# Reshaping an antibody against a Bacilli RNA-binding protein

A tyrosine on one strand of the target, an RNA-binding protein from Bacilli, sits among the light-chain loops of the starting antibody Fv. Nearby target loops are rich in charged residues. Every structure and effect described here comes from calculation, with nothing measured in the laboratory.

Target sequence: MKTHYLKIAPIFYRDVVSGKKKFEIRVNDRNFLEGDHLILHEYENGEYTGNEVEVLVTYIPDFPLPDDYVVMGIELYKEESQ

Starting Fv: VH: DVQLQESGPSLVKPSQTLSLTCSVTGDSISSGMWSWIRKFPGNRLEYMGYVRDGGSTNYNPSLKSRISITRDTSKNQYYLDLNSVTTEDTATYYCANLIKQYWGQGTLVTVSA VL: DIVLTQSPATLSVTPGNSVSLSCRASQSIDDLLHWYQQKSHESPRLLIKFASVLMSGIPSRFSGSGSGTDFTLSINSVETEDFGMYFCQQLYDDNYTFGGGTKLEIK

Co-folded model of the target and the binder:
Amino acid sequence: MKTHYLKIAPIFYRDVVSGKKKFEIRVNDRNFLEGDHLILHEYENGEYTGNEVEVLVTYIPDFPLPDDYVVMGIELYKEESQ
Amino acid sequence: DVQLQESGPSLVKPSQTLSLTCSVTGDSISSGMWSWIRKFPGNRLEYMGYVRDGGSTNYNPSLKSRISITRDTSKNQYYLDLNSVTTEDTATYYCANLIKQYWGQGTLVTVSA
Amino acid sequence: DIVLTQSPATLSVTPGNSVSLSCRASQSIDDLLHWYQQKSHESPRLLIKFASVLMSGIPSRFSGSGSGTDFTLSINSVETEDFGMYFCQQLYDDNYTFGGGTKLEIK
């Protein structure tokens, strides 16, 4: 399982954190796999805002998309407490 | 306050297995990414690999045939095993969480006949 | 494998002067590069994340720039506590390789 650092625009960041957005669509330039972790860093106007969220890739449909895009089902990563 | 502490032998003979323990206090190793890094006498740093959730690992390809990183979540410890060591494995070994920037103080391991 | 090449290997500077340290990647890594400082007998300390974002508690005389393959760490008006080793590290893939390091020493 790999950990990938990705940028995310503020509107999508908010929707991921709230649980509204449960997927990511990306060019598969990293060979994303189910079970991978994505660290999504909020990025606007050429700058990082300082906010980030980690998600787990739960599902990648076996459905070819043009231009090497991939759809990834995601869920918020919950660090184990205690 | 989170602390990482390396422990293990300071001297290992060639061809043996180098085994180190990282003891973690103040955070749980059950989740997150927990790494080993080493610094050679010439001040070069080498990333060795990590263990994370479910015991999943990823290793530096240059070490892949010799390295094992494991954990014991009940003890809140994770481990480095490096097989078939040579004098070129003499280094200061650090445990670290690179996402949260937790670092141990480092432990020098010398590989010598 | 992503190789990071740091130059120069050693940089001698008089305190008060400014310096720039170079890190070059063997392929584009976007801005996924961190800069660390390591002083003698200490663990590495993260100075700059994502090429240009200064970590909390790091003096403003440190700055980073670059994207793609060419990256620079700048220290404006070097102070005596700044001497030591400096490393870049890539985060593009999860073999988080380090550069070979630059030693910053007193001239």
């Amino acid at each position: 399982m790999k950990t990938h650092y990705l940028k995310i625009a503020p509107i999508f960041y908010r929707d991921v954190v709230s649980g509204k957005k449960k997927f990511e669509i990306r060019v598969n330039d990293r060979n994303f796999l189910e079970g991978d972790h994505l660290i999504l860093h909020e990025y606007e106007n050429g700058e990082y805002t300082g906010n980030e969220v980690e998600v787990l890739v739960t599902y990648i449909p076996d459905f070819p998309l043009p231009d090497d895009y991939v759809v990834m089902g995601i869920e918020l990563y919950k660090e184990e407490s205690q | 306050d989170v602390q990482l502490q390396e422990s293990g032998p300071s001297l290992v003979k060639p061809s043996q297995t180098l085994s180190l323990t990282c003891s973690v206090t103040g955070d749980s190793i059950s989740s997150g990414m927990w790494s080993w890094i080493r610094k050679f006498p010439g001040n070069r740093l080498e990333y060795m690999g990590y263990v994370r959730d479910g015991g999943s690992t990823n290793y530096n390809p240059s070490l892949k045939s010799r390295i094992s990183i494991t954990r014991d979540t009940s003890k809140n410890q994770y481990y480095l095993d490096l097989n078939s060591v040579t004098t070129e494995d003499t280094a200061t070994y650090y445990c670290a969480n690179l996402i949260k920037q937790y670092w141990g103080q480092g432990t020098l391991v010398t590989v010598s006949a | 494998d992503i190789v990071l090449t740091q130059s120069p290997a050693t940089l001698s500077v008089t305190p008060g002067n400014s310096v720039s340290l170079s890190c070059r990647a063997s392929q584009s890594i976007d801005d996924l590069l961190h800069w660390y400082q390591q002083k003698s007998h200490e663990s590495p300390r993260l100075l700059i994340k994502f090429a240009s974002v200064l970590m909390s508690g790091i003096p403003s005389r440190f700055s980073g720039s670059g994207s793609g393959t060419d990256f620079t760490l700048s220290i404006n008006s070097v102070e005596t506590e700044d001497f030591g080793m400096y490393f870049c590290q890539q985060l593009y893939d999860d073999n988080y390789t380090f550069g070979g390091g630059t030693k910053l020493e007193i001239k």

That tyrosine is Tyr5. Numbering runs sequentially along each chain rather than following an antibody scheme. Each variant is built on and compared with the template, the best design so far.

## Light-chain D31E/L32Q

Light-chain Asp31 forms a salt bridge with target Lys7 and hydrogen-bonds to Tyr48, while Leu32 rests against target Tyr5. Is D31E/L32Q worth synthesizing for tighter binding?

Prediction: No, it probably binds worse. The variant cannot be placed reliably on the target. A longer acid may fit poorly, or a polar amide may suit the tyrosine ring less than leucine.

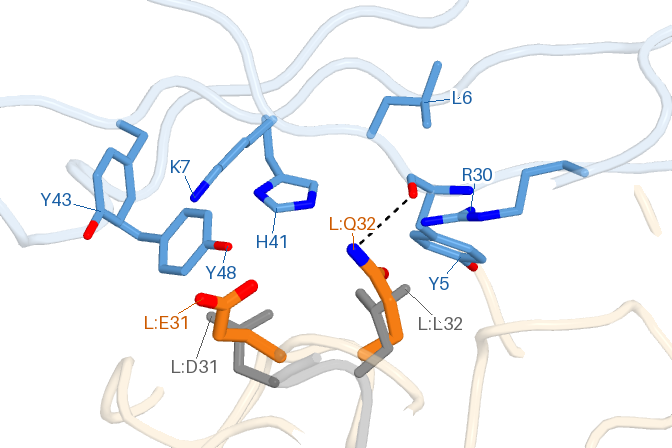
Light-chain D31E/L32Q near target Tyr5, Lys7 and Tyr48, with old side chains gray, new ones orange and target residues blue. These views use one predicted model apiece and draw its polar contacts as dashes; the text goes by what most predictions agree on, which may be fewer bonds.

## Heavy-chain D53S

Heavy-chain Asp53 lies against target Tyr77 and hydrogen-bonds to it. D53S: keep or toss?

Prediction: Toss; modelled binding worsens. Ser53 bonds to target Glu79 instead, and heavy-chain Gly32 also loses its backbone bond to Tyr77. New hydrogen bonds elsewhere apparently do not compensate for releasing this tyrosine.

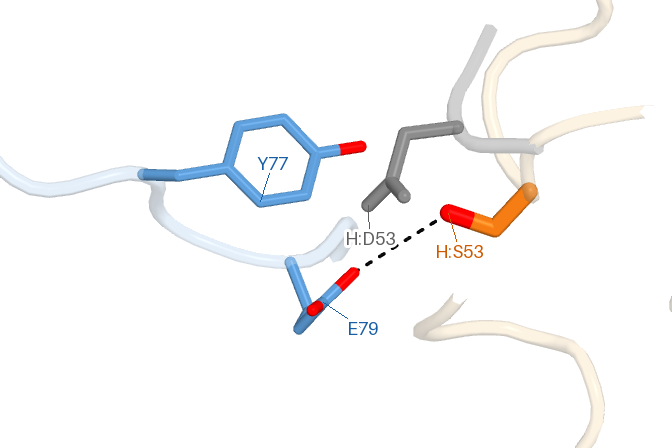
Heavy-chain D53S with target Tyr77 and Glu79, the old binder overlaid on the new pose.

## Heavy-chain S28G/D53N and light-chain D31S/V53N

Heavy-chain Ser28 grazes target Glu80, and Asp53 holds Tyr77. Light-chain Asp31 pairs with target Lys7 and, like Val53, touches Tyr48. How does S28G/D53N with D31S/V53N compare with the template?

Prediction: It probably underperforms by a wide margin. No dependable pose emerges. Removing both well-connected aspartates is a plausible cause, though no single change can be blamed.

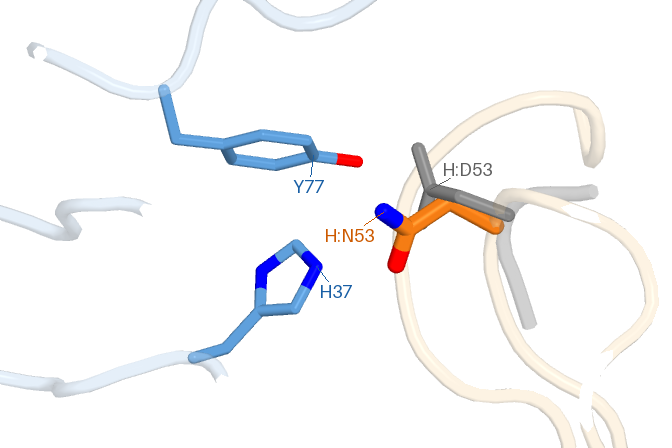
Heavy-chain D53N with target His37 and Tyr77, the variant overlaid on the earlier design's pose.

## Heavy-chain M33E

Heavy-chain Met33 only brushes target Thr3. Is M33E worth a try?

Prediction: Probably, yes. A large gain in binding is predicted. Glu33 hydrogen-bonds to Thr3, likely because a carboxylate is a much better partner for a hydroxyl than methionine is. This variant becomes the template.

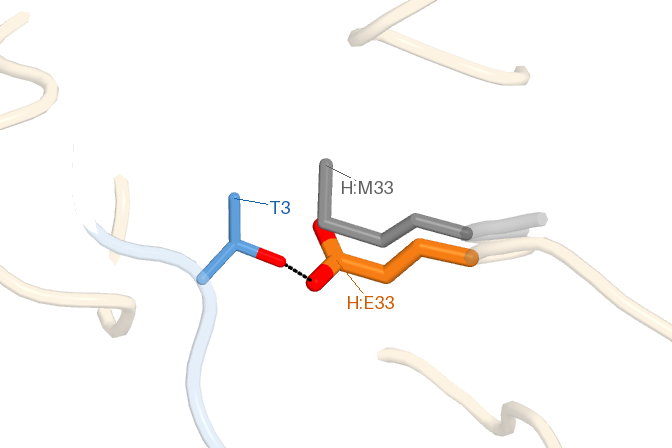
Heavy-chain M33E beside target Thr3.

## Heavy-chain S31D

Heavy-chain Ser31 touches target Glu79 and hydrogen-bonds to the Glu80 backbone. If tighter binding is the goal, is S31D worth making?

Prediction: No, weaker binding is expected. Asp31 merely skims target Tyr77. Heavy-chain Ser30 loses contact with Glu80, and heavy-chain Lys100 loses its salt bridge to Glu79. The acidic target loop probably repels the added negative charge.

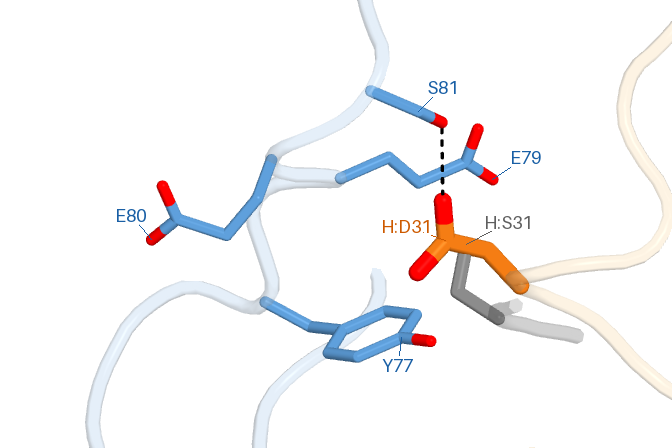
Heavy-chain S31D near target Tyr77, Glu79 and Glu80.

## Heavy-chain R52K and light-chain V53I/Y92R/D93R

Heavy-chain Arg52 touches target Met1 and hydrogen-bonds to Thr3 and His37. Light-chain Val53 meets target Tyr48, Tyr92 meets target Arg30, and Asp93 has no lasting partner. R52K with V53I/Y92R/D93R: keep or toss?

Prediction: Toss; computed binding worsens greatly. The complex has no trustworthy arrangement. Lysine may be unable to reproduce arginine's spread of hydrogen bonds, but the light-chain changes could also contribute.

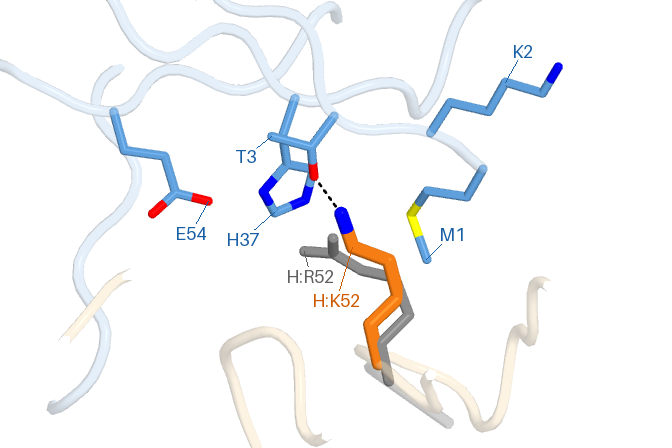
Heavy-chain R52K among target Met1, Thr3, His37 and Glu54.

## Heavy-chain G54R

Heavy-chain Gly54 makes no consistent contact with the target. How does G54R measure up?

Prediction: It probably matches the template. Arg54 finds no stable partner either, and gains and losses elsewhere seem to cancel. The template stays.

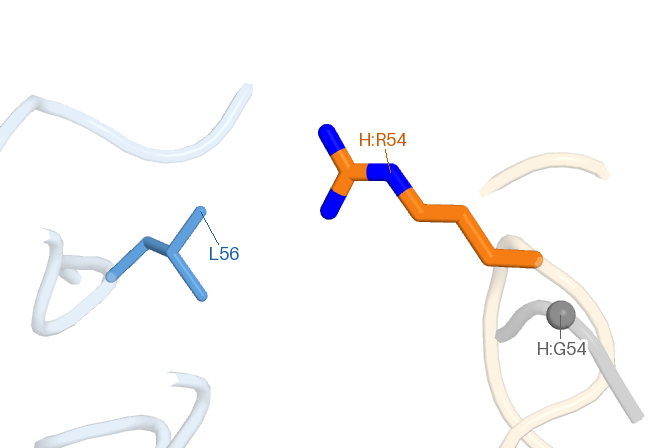
Heavy-chain G54R with target Leu56.

## Heavy-chain E33Q

Heavy-chain Glu33 hydrogen-bonds to target Thr3. Would E33Q be worthwhile?

Prediction: Probably not; binding is predicted to fall. Gln33 keeps the bond, although heavy-chain Ser31 loses its bond to the target Glu80 backbone. Since the side chains are similar in size, the charge likely matters, perhaps by making a stronger hydrogen-bond acceptor.

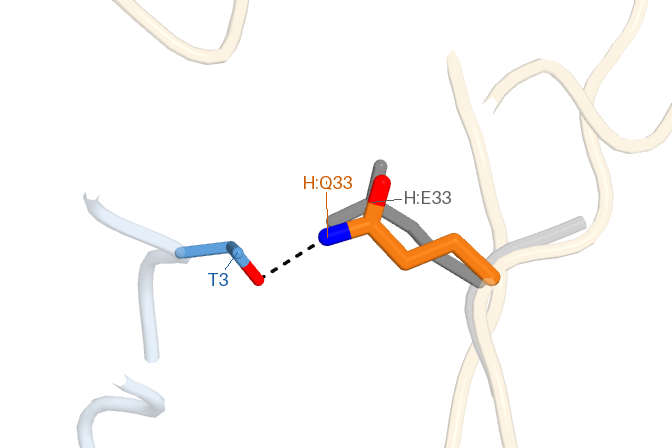
Heavy-chain E33Q beside target Thr3.

## Heavy-chain S28N/I99R

Heavy-chain Ser28 lightly touches target Glu80 and Gln82, and Ile99 sits against target Ile39. Does S28N/I99R merit synthesis?

Prediction: Yes, it is expected to bind more tightly. Arg99 retains the Ile39 contact, reaches target Tyr5, and forms salt bridges with target Glu52 and Glu54. Asn28 only grazes target Ser81 and Gln82. Arginine's long stem and charged tip suit this mixed nonpolar and acidic patch and plausibly explain the gain, though neither change is tested alone. Both enter the template.

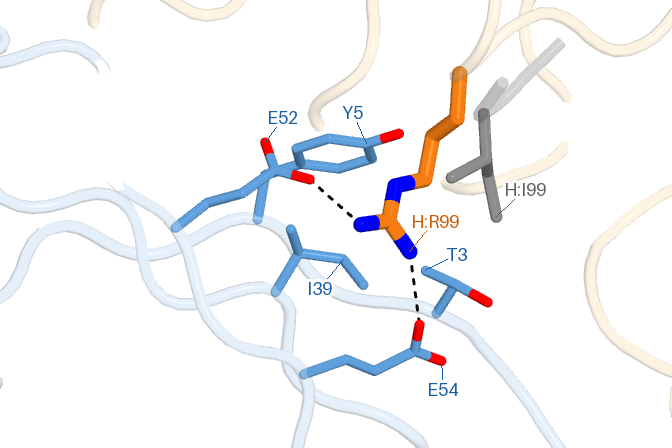
Heavy-chain I99R with target Tyr5, Ile39, Glu52 and Glu54.

## Heavy-chain N28S/S31L/G54R and light-chain Y92R

Heavy-chain Asn28 skims the target's tail, Ser31 meets target Glu79 and the Glu80 backbone, and Gly54 is free. Light-chain Tyr92 lies against target Arg30 and bonds to the Asp29 backbone. N28S/S31L/G54R with Y92R: keep or toss?

Prediction: Keep; modelled binding improves. Leu31 nestles against target Tyr77, Lys78 and Glu79, Arg54 now pairs with Glu80, and Ser28 has no regular contact. Arg92 preserves tyrosine's contacts but brings like charge near Arg30, which loses its salt bridge to light-chain Asp30. A closer fit to the target's acidic loop may outweigh that cost, but the credit belongs to the set, which is carried forward whole.

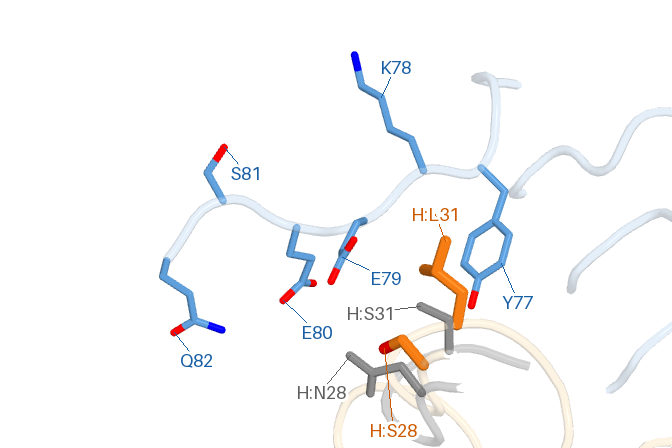
Heavy-chain S31L and N28S along target Tyr77 through Gln82.

## Heavy-chain S30T/G55E

Heavy-chain Ser30 touches and hydrogen-bonds to target Glu79, while Gly55 has no steady partner. How does S30T/G55E compare?

Prediction: It is probably level with the template, which stays. Thr30 only brushes target Glu79 and Gln82, and Glu55 engages nothing. Heavy-chain Arg54 loses its salt bridge to target Glu80, suggesting that this pairing is dispensable.

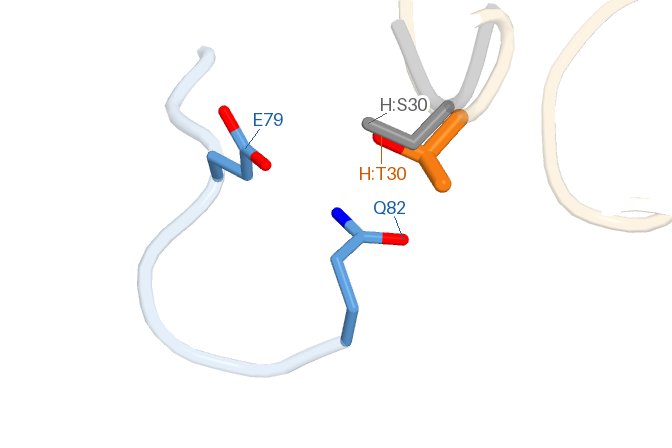
Heavy-chain S30T near target Glu79 and Gln82.

## Heavy-chain S30T/K100S

Heavy-chain Ser30 bonds to target Glu79, and Lys100 no longer has a regular partner in this template. Is S30T/K100S worth pursuing?

Prediction: Not for binding; no real difference is expected. Neither new residue holds the target, so the Glu79 bond seems to contribute little. Neither change is kept.

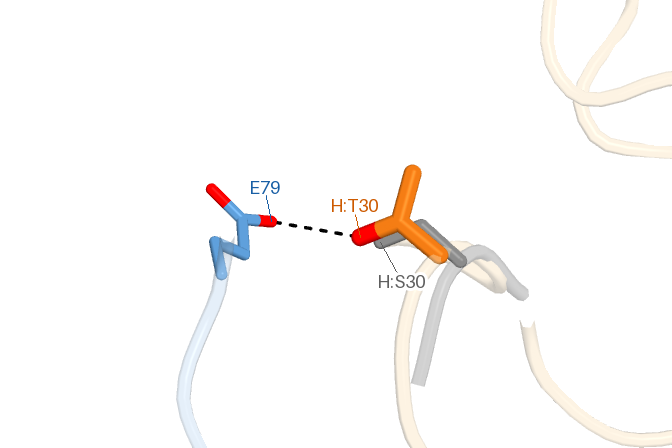
Heavy-chain S30T with target Glu79.

## Heavy-chain S30T

Here the sole change is at heavy-chain Ser30, the hydrogen-bond partner of target Glu79. Is S30T worth synthesizing?

Prediction: Probably not; computed binding looks unchanged. Thr30 bonds to Glu79 this time, as its hydroxyl allows, and the extra methyl brings no evident benefit. Serine stays.

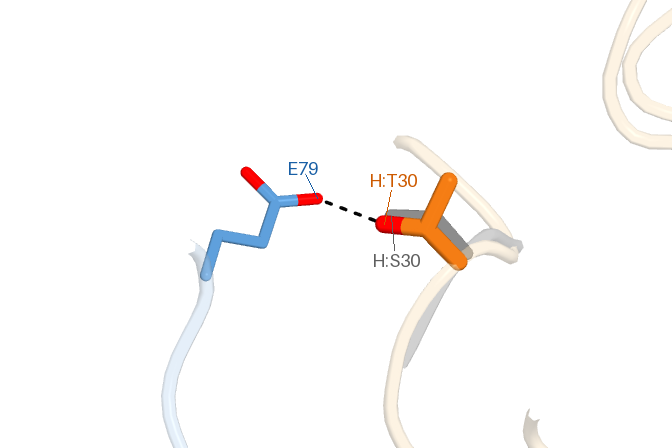
Heavy-chain S30T beside target Glu79.

## Heavy-chain D53N and light-chain D30H/D31S/D94Q

Heavy-chain Asp53 holds target Tyr77. Light-chain Asp30 grazes target Arg30, Asp31 engages Lys7 and Tyr48, and Asp94 pairs with Lys2 and bonds to the Thr3 backbone. D53N with D30H/D31S/D94Q: keep or toss?

Prediction: Toss; a steep drop in binding is predicted. The variant settles into no credible pose. Stripping away acids that face basic target residues probably hurts, though the individual effects cannot be separated.

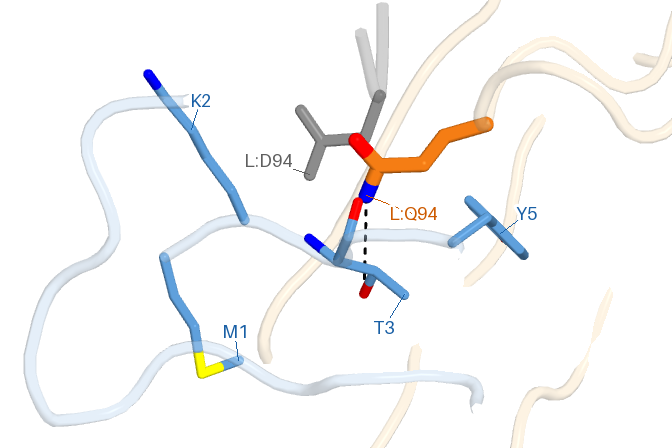
Light-chain D94Q near target Met1, Lys2, Thr3 and Tyr5.

## Heavy-chain G55E

Heavy-chain Gly55 has no persistent target contact. How does G55E alone fare against the template?

Prediction: It probably performs about the same. Glu55 also stays clear of the target, presumably leaving its charge with nothing to act on. Glycine remains.

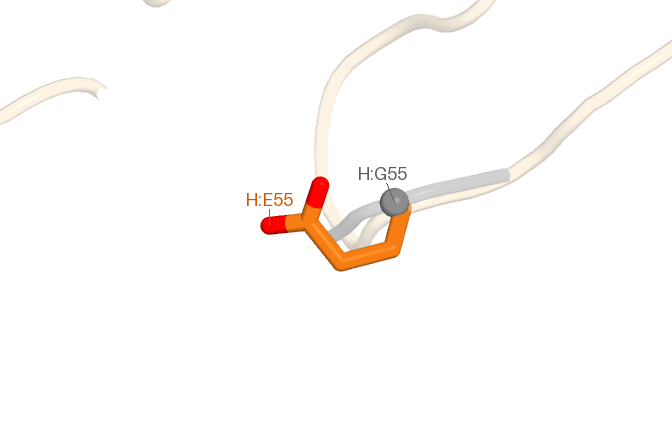
Heavy-chain G55E, with no target residue close enough to draw.

## Heavy-chain K100S

Heavy-chain Lys100 lacks a steady target partner. What about K100S by itself?

Prediction: No shift in binding is expected. Ser100 is equally unengaged, so the lysine's charge appears unnecessary here. The template is unchanged.

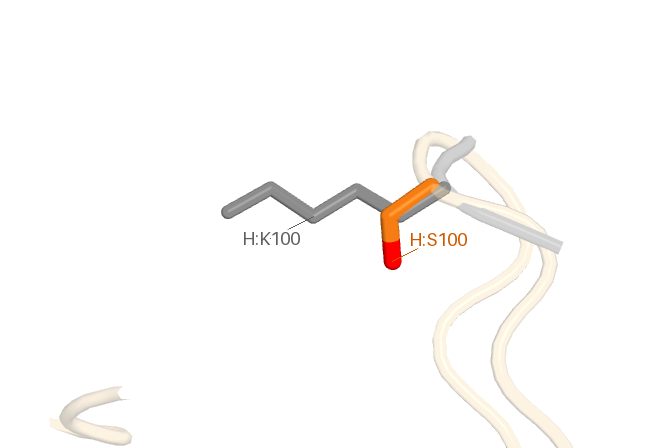
Heavy-chain K100S, with no target residue near enough to show.

## The resulting design

The best design overall carries heavy-chain S31L/M33E/G54R/I99R and light-chain Y92R. It is predicted to bind far better than the starting Fv, and its interface is modelled with confidence.

Final Fv: VH: DVQLQESGPSLVKPSQTLSLTCSVTGDSISLGEWSWIRKFPGNRLEYMGYVRDRGSTNYNPSLKSRISITRDTSKNQYYLDLNSVTTEDTATYYCANLRKQYWGQGTLVTVSA VL: DIVLTQSPATLSVTPGNSVSLSCRASQSIDDLLHWYQQKSHESPRLLIKFASVLMSGIPSRFSGSGSGTDFTLSINSVETEDFGMYFCQQLRDDNYTFGGGTKLEIK

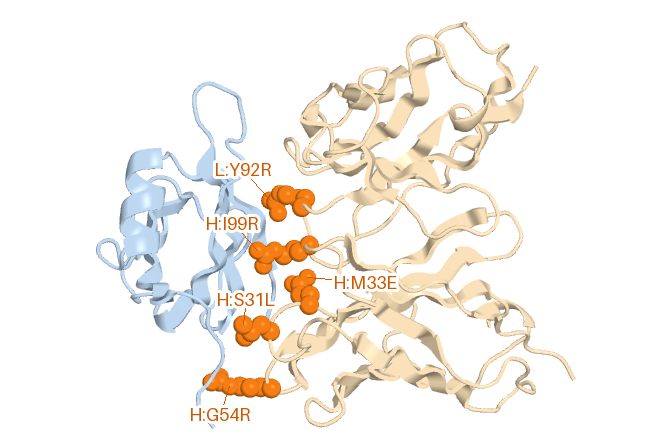
The whole final complex, with the target pale blue, the binder pale orange and side chains that differ from the start as orange spheres.

## What this target wants

The predictions most clearly favor glutamate at heavy-chain 33, facing target Thr3, over methionine or glutamine. They also favor aspartate over serine at heavy-chain 53, against target Tyr77. Evidence from combined changes supports arginine at heavy-chain 99, spanning target Tyr5, Ile39, Glu52 and Glu54, and leucine at heavy-chain 31. It also argues for retaining heavy-chain Arg52 beside target His37.

In the modelled complex, light-chain Leu32, Phe50, Leu91 and Tyr96 give target Tyr5 nonpolar and aromatic surroundings, while light-chain Asp31, Asp93 and Asp94 balance target Lys7 and Lys2. Every variant that replaces light-chain Asp31 is predicted to bind worse, though always alongside other changes.

The substitutions tried alone at heavy-chain 30, 54, 55 and 100 make little computed difference. The predictions argue against an acid at heavy-chain 31, next to target Glu79 and Glu80, and against removing several of the binder's contacting aspartates at once.